Researcher: The target is a DUF6881 domain-containing protein from Naumannella halotolerans, or possibly one domain of it, and the binder is a nanobody.

Target sequence: MAKANHYIRVRWIHEYEELPVELYSELDSQGWELRKVEVFAGGRSQAADAYGGAGDTRLGGEPVLPIDEIALDPQFKPEFVDRREFEDAWRCARRSVARWAS

Starting nanobody: QVQLQESGGGLVQAGGSLRLSCAASGRTSSIKASGWFRQAPGKEREFVAAIYVIIQTTKYVDSVKGRFTISRDNSKNTVYLEMNSLKPEDTAVYYCGALTKSGVNIPRPGSYDYWGQGTQVTVSS

Predicted complex (target, then binder):
């Protein structure tokens, strides 16, 4: 049974500008985050990896739950995504954060 | 239904470090977010840091960014606050809170259903 990295996107339904509205995660076979992108209202995004992250964004300190368990809370709308979709979000966040930070 | 117990407070010199712990017991599966708040004498209780359990988003008040780190160990039902580069202004009673409702503002103390009794942190100059 091969266990490869996988990717999820979680839409987060809320009204607060300081919290992300979408999260992308690259996960290992045990559910640990390897990379993460948080997307905020208005399109601003922040990336994190093992070395740290922009703003408040950091990798989680425990495995991410299976998406069917995340979905039990209706404020979250998780789905699997492919690597290409994740890499697009990652690249966008890396460029966006650099312009904001200066 | 949730009980919280803080520990790890104490007296430390400016520039020092402390790690606070918040052990949760009871119906811990109902916890959606955990937060640290602090209250200095004569001041209102203020937000310090929070972490959502499900999606592990973290939030910090600006004055502690880069110095404090919130983390969670689900196997121990414990949330930590690593405090580095401590300043006299960080002196306060630190409270751990647990939030069990969806769709609430985690910097607001009123969003939290359960609280610990607090642990004193004193940073001497």
């Amino acid at each position: 049974m091969a266990k490869a990295n996988h990717y999820i996107r979680v839409r987060w339904i809320h009204e607060y500008e300081e919290l992300p509205v979408e999260l992308y995660s690259e996960l290992d076979s045990q559910g640990w985050e390897l990379r993460k992108v948080e997307v905020f209202a208005g399109g601003r995004s922040q990336a994190a990896d093992a070395y740290g992250g922009a703003g408040d964004t950091r990798l989680g300190g425990e495995p991410v739950l299976p998406i069917d368990e995340i979905a039990l809370d209706p404020q979250f709308k998780p789905e699997f995504v492919d690597r290409r979709e994740f890499e697009d979000a990652w690249r966008c966040a890396r460029r966006s954060v650099a312009r904001w930070a200066s | 239904q949730v009980q919280l117990q803080e520990s790890g407070g104490g007296l430390v010199q400016a520039g020092g470090s402390l790690r606070l712990s918040c052990a949760a017991s009871g119906r811990t599966s109902s916890i959606k977010a955990s937060g640290w708040f602090r209250q200095a004498p004569g001041k209102e209780r203020e937000f310090v840091a929070a972490i959502y359990v499900i999606i592990q988003t973290t939030k910090y008040v600006d004055s502690v960014k880069g110095r404090f780190t919130i983390s969670r160990d689900n196997s121990k039902n414990t949330v930590y606050l690593e405090m580095n580069s401590l300043k006299p202004e960080d002196t306060a009673v630190y409270y751990c809170g647990a939030l069990t409702k969806s769709g609430v503002n985690i910097p607001r103390p009123g969003s939290y259903d359960y609280w610990g009794q607090g642990t004193q942190v004193t940073v001497s100059s």

What is the site like?

Modeller: The target presents hydrophobic Trp12, Leu23 and Phe76 on strands and Ile70 on a helix, alongside loops carrying acidic Glu18, Asp56, Glu62 and Asp73. The nanobody meets them mainly through CDR2 and CDR3, numbered sequentially here rather than by an antibody scheme. All the structures and binding effects we discuss are computed, not measured.

Researcher: What does the substitution T57S do in CDR2?

Modeller: The binder's Thr57 rests against the target's Trp12 and Pro20 and hydrogen-bonds to Glu38. Predicted affinity is about the same with serine. It keeps the hydrogen bond and loses the nonpolar contacts, suggesting that threonine's methyl group adds little. The starting sequence remains the working design.

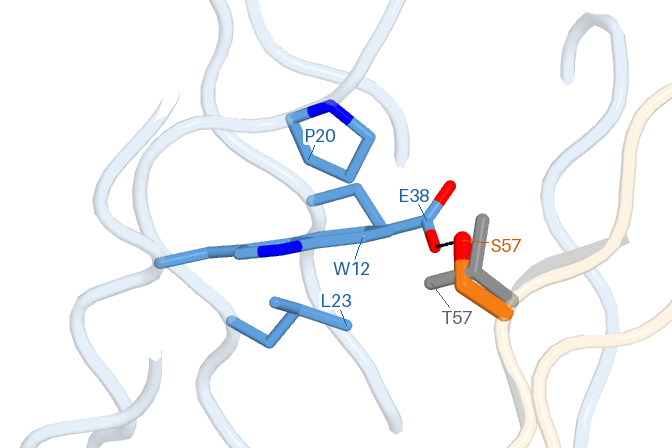
T57S near the target's Trp12, Pro20 and Glu38, with the old side chain gray, the new one orange and target residues blue. Only one of the repeated predictions is pictured each time, with dashes for its possible hydrogen bonds; the text counts only contacts that most of the models share.

Researcher: And Y52R+I54L+N105D?

Modeller: In CDR2, Tyr52 touches the target's Trp12, and Ile54 touches Leu65, Ile70 and Phe76. Asn105 in CDR3 lies against the target's Tyr16. The modelled interaction gets weaker, so the candidate is dropped. It has no reliable placement on the target, and no single substitution can be blamed.

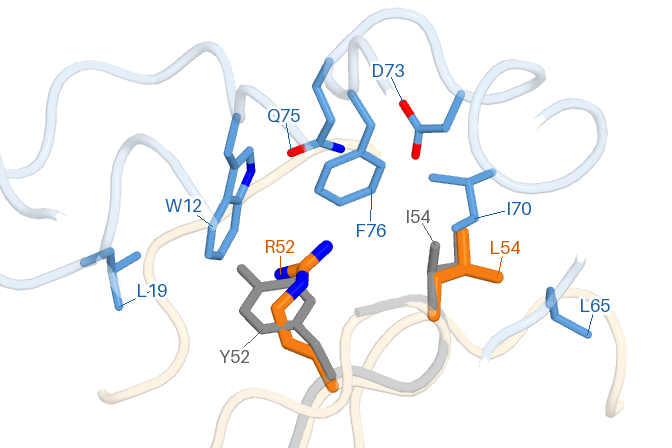
I54L and Y52R with the target's Trp12, Leu65, Ile70 and Phe76.

Researcher: What about P107M in CDR3?

Modeller: Pro107 only grazes the target's Glu18. Predicted affinity increases greatly, and this becomes the working design. Methionine lies against Glu18, while the backbone hydrogen bond from the binder's Gly103 moves from the target's Gln75 to Tyr16. A longer side chain may cover more surface, and removing proline may let the loop resettle.

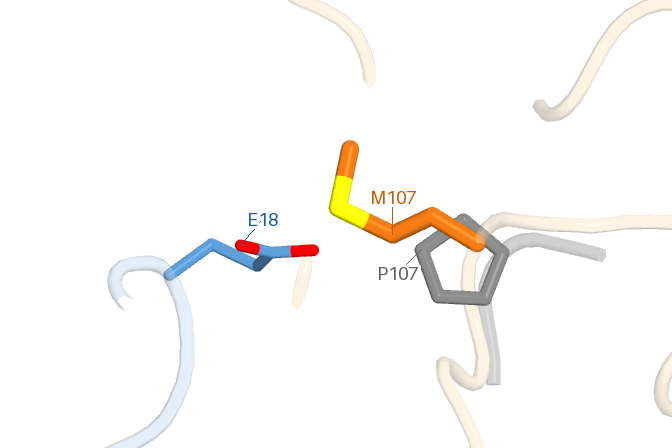
P107M beside the target's Glu18.

Researcher: How does Y52R+I55N+S102P fare?

Modeller: Tyr52 now touches the target's Trp12 and Leu19. Ile55 sits among Trp12, Leu23 and Phe76, its backbone bonded to Lys36, and Ser102 hydrogen-bonds to Gln75. The combination is predicted to destabilize the complex severely and is discarded. No trustworthy bound arrangement emerges. Putting polar groups against hydrophobic residues could be responsible, but so could the proline.

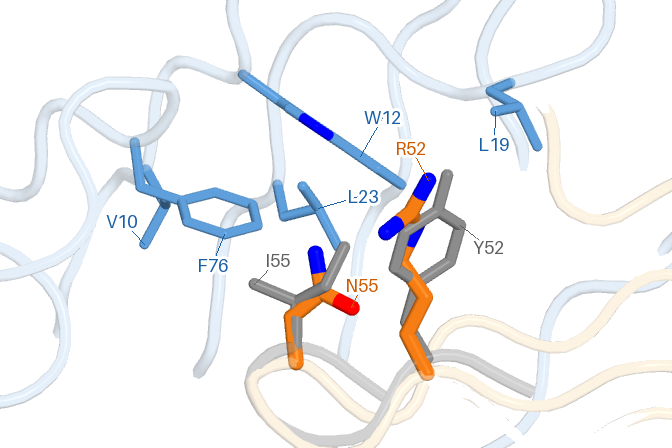
I55N and Y52R with the target's Trp12, Leu19, Leu23 and Phe76.

Researcher: What happens with K59G?

Modeller: Lys59 in CDR2 forms a salt bridge with the target's Asp56, hydrogen-bonds to the Glu18 backbone and leans on Leu19. The modelled interaction gets much weaker, so lysine stays. Glycine scarcely reaches Glu18 or Leu19, and the binder's framework residues Tyr60 and Lys65 also lose their bonds to Asp56. Lys59 seems to secure this acidic edge of the site.

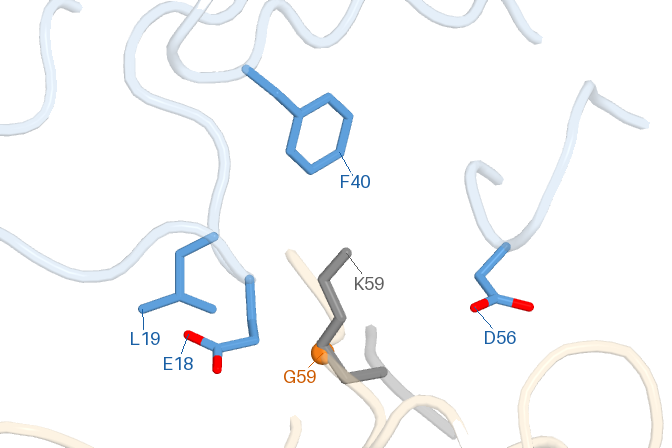
K59G with the target's Glu18, Leu19 and Asp56.

Researcher: And T57Y?

Modeller: Thr57 still contacts the target's Trp12, Pro20 and Glu38. Predicted affinity hardly moves, and the working design keeps threonine. The ring extends to Leu19 and Leu23, but the Glu38 hydrogen bond goes, as do the bonds from the binder's Thr58 and Lys65 to the target's Asp56. Gains and losses may cancel.

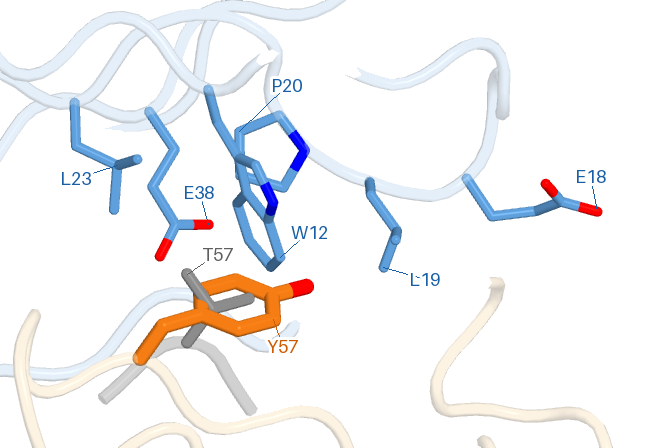
T57Y among the target's Trp12, Leu19, Pro20, Leu23 and Glu38.

Researcher: What does Y52W do?

Modeller: Tyr52 lies against the target's Trp12 and Leu19. With tryptophan, predicted affinity decreases, and the substitution is left out. It keeps the Trp12 contact, but both it and the binder's Ile106 lose Leu19. The larger ring may disturb how CDR2 and CDR3 fit together against the target.

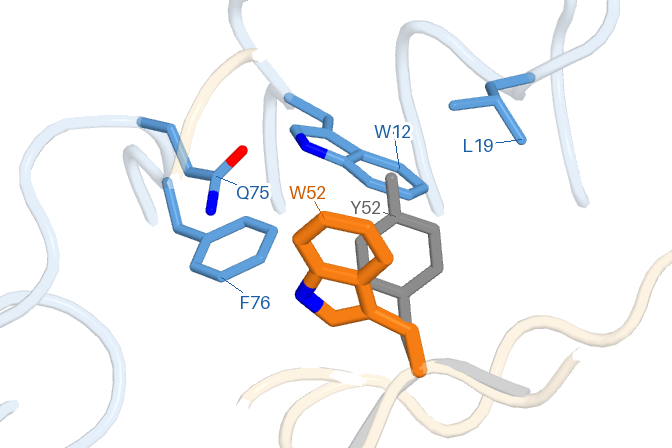
Y52W near the target's Trp12 and Leu19.

Researcher: How about I55G?

Modeller: Ile55 nestles among the target's Trp12, Leu23 and Phe76. Glycine is predicted to destabilize the complex sharply, so Ile55 stays. The backbone hydrogen bond to Lys36 survives, but the side-chain contacts vanish. That points to filling this hydrophobic pocket as the residue's main contribution.

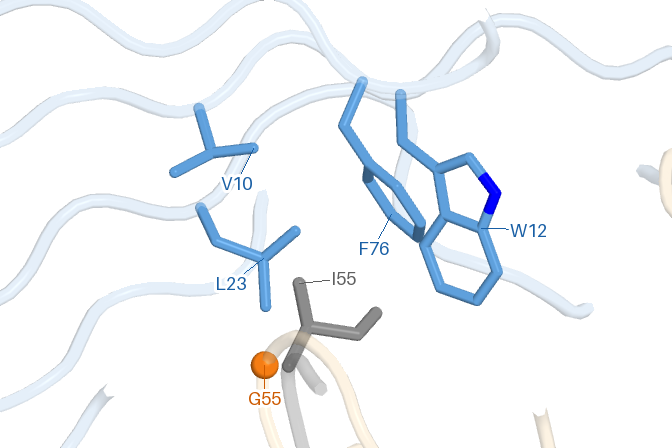
I55G with the target's Val10, Trp12, Leu23 and Phe76.

Researcher: And Q56Y?

Modeller: Gln56 in CDR2 runs along the target's Gly60 and Glu62, hydrogen-bonding to the backbone of Gly61 and Glu62. The modelled interaction is essentially unchanged, and glutamine is retained. Tyrosine gives up those bonds but lies over Gly60 and Gly61, and its backbone bonds to Lys36. The binder's Arg72 and Asn74 form polar contacts with Glu62, which may compensate.

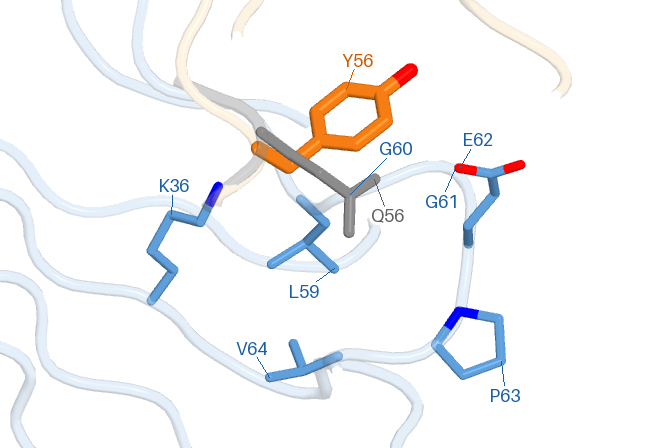
Q56Y along the target's Gly60, Gly61 and Glu62, with Lys36 nearby.

Researcher: What comes of T58M?

Modeller: Thr58 in CDR2 hydrogen-bonds to the backbone of the target's Asp56. Predicted affinity increases, and methionine joins the working design. It exchanges that bond for contact with the target's Arg58, whose long hydrocarbon stem plausibly suits a flexible nonpolar partner. The binder's Gln56 and Ser102 also gain hydrogen bonds, to the target's Lys36 and Asp73 respectively.

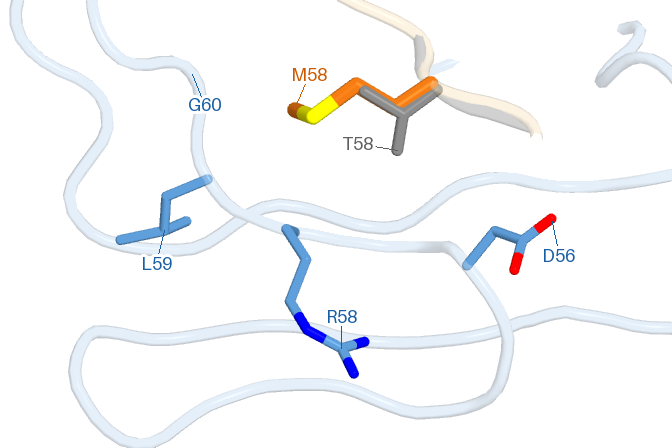
T58M beside the target's Asp56 and Arg58.

Researcher: What about Y52N+T57S+V104I?

Modeller: Tyr52 touches the target's Trp12, Thr57 meets Trp12, Pro20 and Glu38, and Val104 in CDR3 only brushes Tyr16 and Leu19. This candidate is predicted to destabilize the complex and is set aside. Asn52 and Ser57 still reach Trp12, and Ile104 makes little contact. However, the binder's Gln56 loses its bonds to the target's Gly61 and Glu62, and Met58 leaves Arg58. CDR2 may have shifted, though the responsible substitution is unclear.

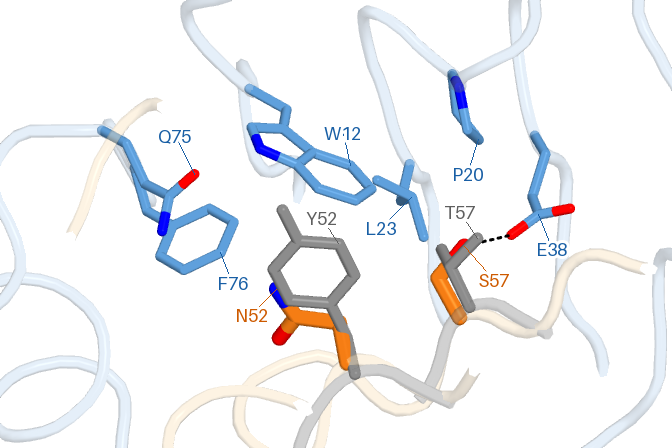
T57S and Y52N with the target's Trp12, Pro20 and Glu38.

Researcher: And I55F+S102N+I106L?

Modeller: Ile55 occupies the target's hydrophobic pocket, Ser102 bonds to its Asp73, and Ile106 touches its Leu19. Predicted affinity decreases steeply, so none is kept. Phe55 reaches Val10 and Ile70 but loses Trp12, Asn102 turns to Gln75, and Leu106 stays on Leu19. The binder's Ile54 and Gln56 both lose contacts, hinting that the ring crowds its neighbours, although the CDR3 substitutions could contribute.

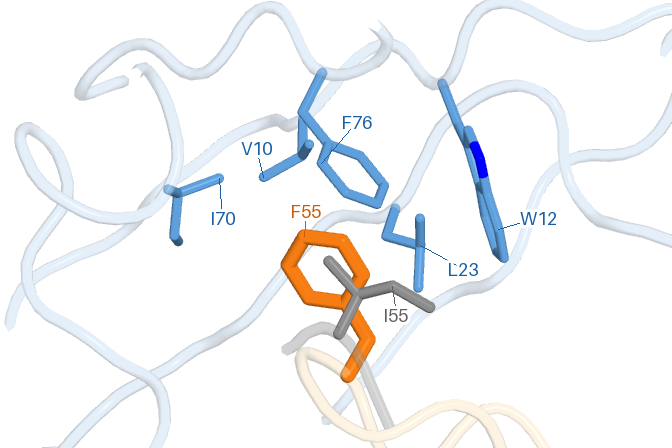
I55F among the target's Val10, Trp12, Leu23, Ile70 and Phe76.

Researcher: What does N105D do alone?

Modeller: Asn105 lies against the target's Tyr16 and hydrogen-bonds to Glu18. There is no appreciable change in predicted affinity, and asparagine stays. Aspartate loses the Glu18 bond, as might be expected between acids, but keeps touching Tyr16 and gains a backbone hydrogen bond with it. The exchange appears roughly even.

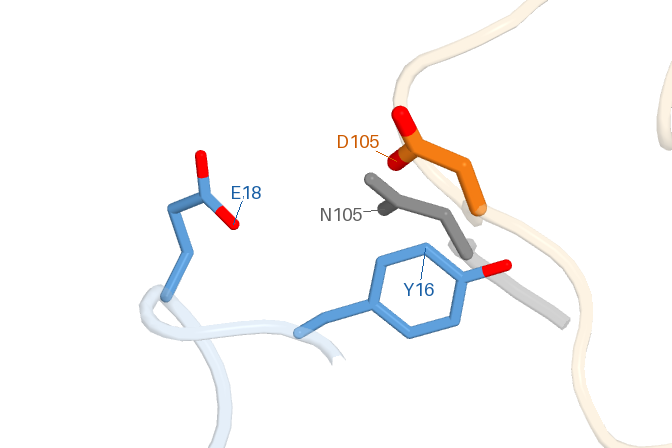
N105D with the target's Tyr16 and Glu18.

Researcher: How does Y52N+I54V+I55L fare?

Modeller: Tyr52 contacts the target's Trp12, Ile54 contacts Ile70 and Phe76, and Ile55 contacts Trp12, Leu23 and Phe76. Together the substitutions are predicted to stabilize the complex, giving a new working design. Asn52 and Val54 keep the same partners, while Leu55 adds Val10 and a backbone bond to Lys36. Leucine may fit the pocket better beside smaller neighbours, but the credit belongs to the set.

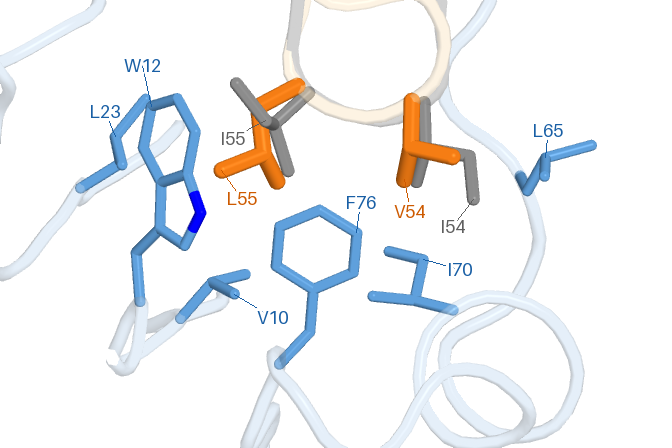
I55L and I54V with the target's Val10, Trp12, Leu23, Ile70 and Phe76.

Researcher: What happens with K59Y?

Modeller: Lys59 still links the target's Asp56, Leu19 and Glu18 backbone. The modelled interaction becomes far weaker, and the candidate is dropped. Tyrosine touches Leu19 and Pro20 but makes neither the salt bridge nor the hydrogen bond, and other CDR2 contacts loosen. Given the glycine result too, bulk apparently cannot replace the positive charge.

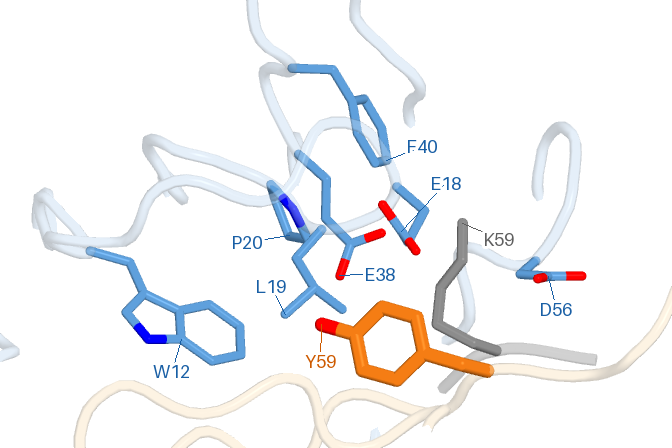
K59Y with the target's Glu18, Leu19, Pro20 and Asp56.

Researcher: And K59R?

Modeller: This replaces the same lysine between the target's Glu18, Leu19 and Asp56. Predicted affinity holds about level, so the working design is unchanged. Arginine reproduces the salt bridge, the hydrogen bond and the Leu19 contact, consistent with a need for a long, positively charged side chain.

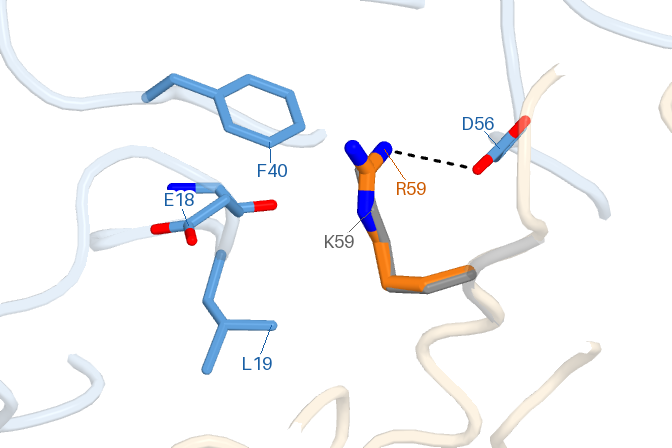
K59R with the target's Glu18, Leu19 and Asp56.

Researcher: What about L55K?

Modeller: Leu55 is surrounded by the target's Val10, Trp12, Leu23 and Phe76. A large decrease in affinity is predicted, and leucine stays. Lysine finds a salt bridge with Glu33 and a hydrogen bond with Ser25, but loses Trp12 and Phe76. The polar contacts probably cannot repay the lost aromatic partners and the cost of taking a charge out of water.

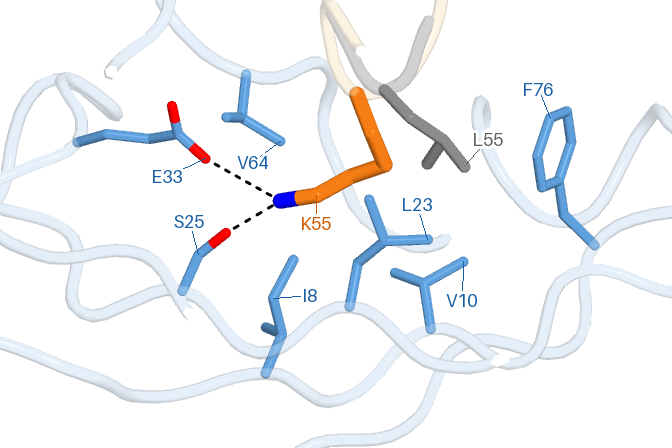
L55K with the target's Val10, Leu23, Ser25, Glu33 and Phe76.

Researcher: And T57R?

Modeller: Thr57 sits against the target's Trp12 and Pro20, bonded to Glu38. Arginine is predicted to destabilize the complex badly and is not adopted. The model cannot place this candidate with confidence, so there are no contacts to explain the result. Since tyrosine is tolerated, charge or shape seems a likelier problem than size alone.

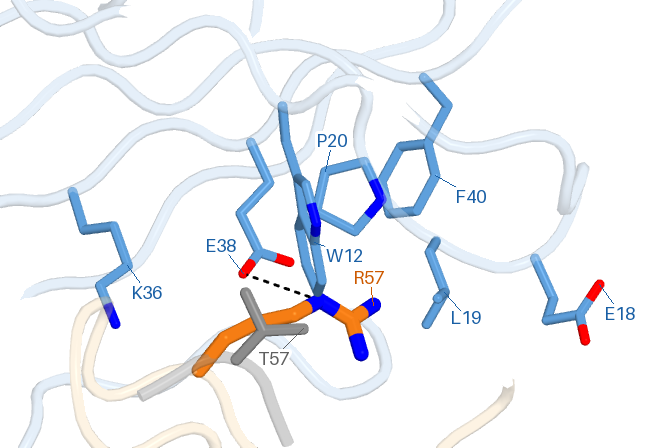
T57R with the target's Trp12, Pro20, Lys36 and Glu38.

Researcher: Which design comes out best overall?

Modeller: The one carrying Y52N+I54V+I55L+T58M+P107M. Its predicted affinity is far higher than the starting nanobody's, and its interface is modelled with confidence.

Final sequence: QVQLQESGGGLVQAGGSLRLSCAASGRTSSIKASGWFRQAPGKEREFVAAINVVLQTMKYVDSVKGRFTISRDNSKNTVYLEMNSLKPEDTAVYYCGALTKSGVNIMRPGSYDYWGQGTQVTVSS

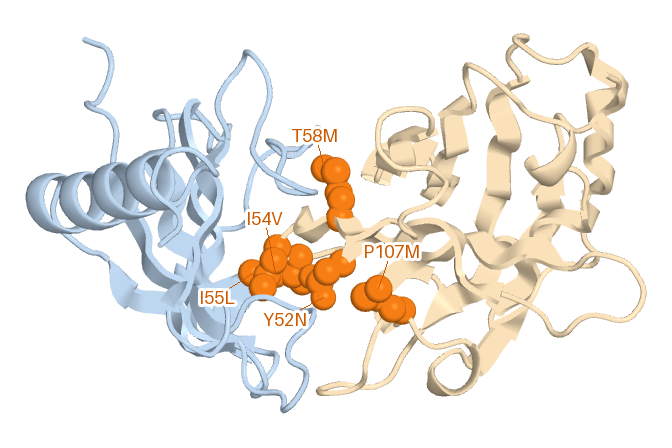
The whole final complex, with the target pale blue, the binder pale orange and side chains that differ from the start as orange spheres.

Researcher: So what does this target want from a binder?

Modeller: The predictions favor an interface carried by CDR2. Binder position 55 needs an aliphatic side chain, leucine or isoleucine, in the pocket formed by the target's Val10, Trp12, Leu23 and Phe76, with another at position 54 against Ile70 and Phe76. Position 59 needs lysine or arginine to bridge the target's Asp56 and the Glu18 backbone. Methionine is favored at 58, against the target's Arg58, and at 107, against Glu18.

There is more latitude elsewhere in the binder: 56 accepts glutamine or tyrosine, 57 threonine, serine or tyrosine, and 105 asparagine or aspartate. Asparagine at 52 is favored only together with Val54 and Leu55. The predictions argue against emptying the pocket or putting a charge at 55, removing the charge at 59, and placing tryptophan at 52 or arginine at 57.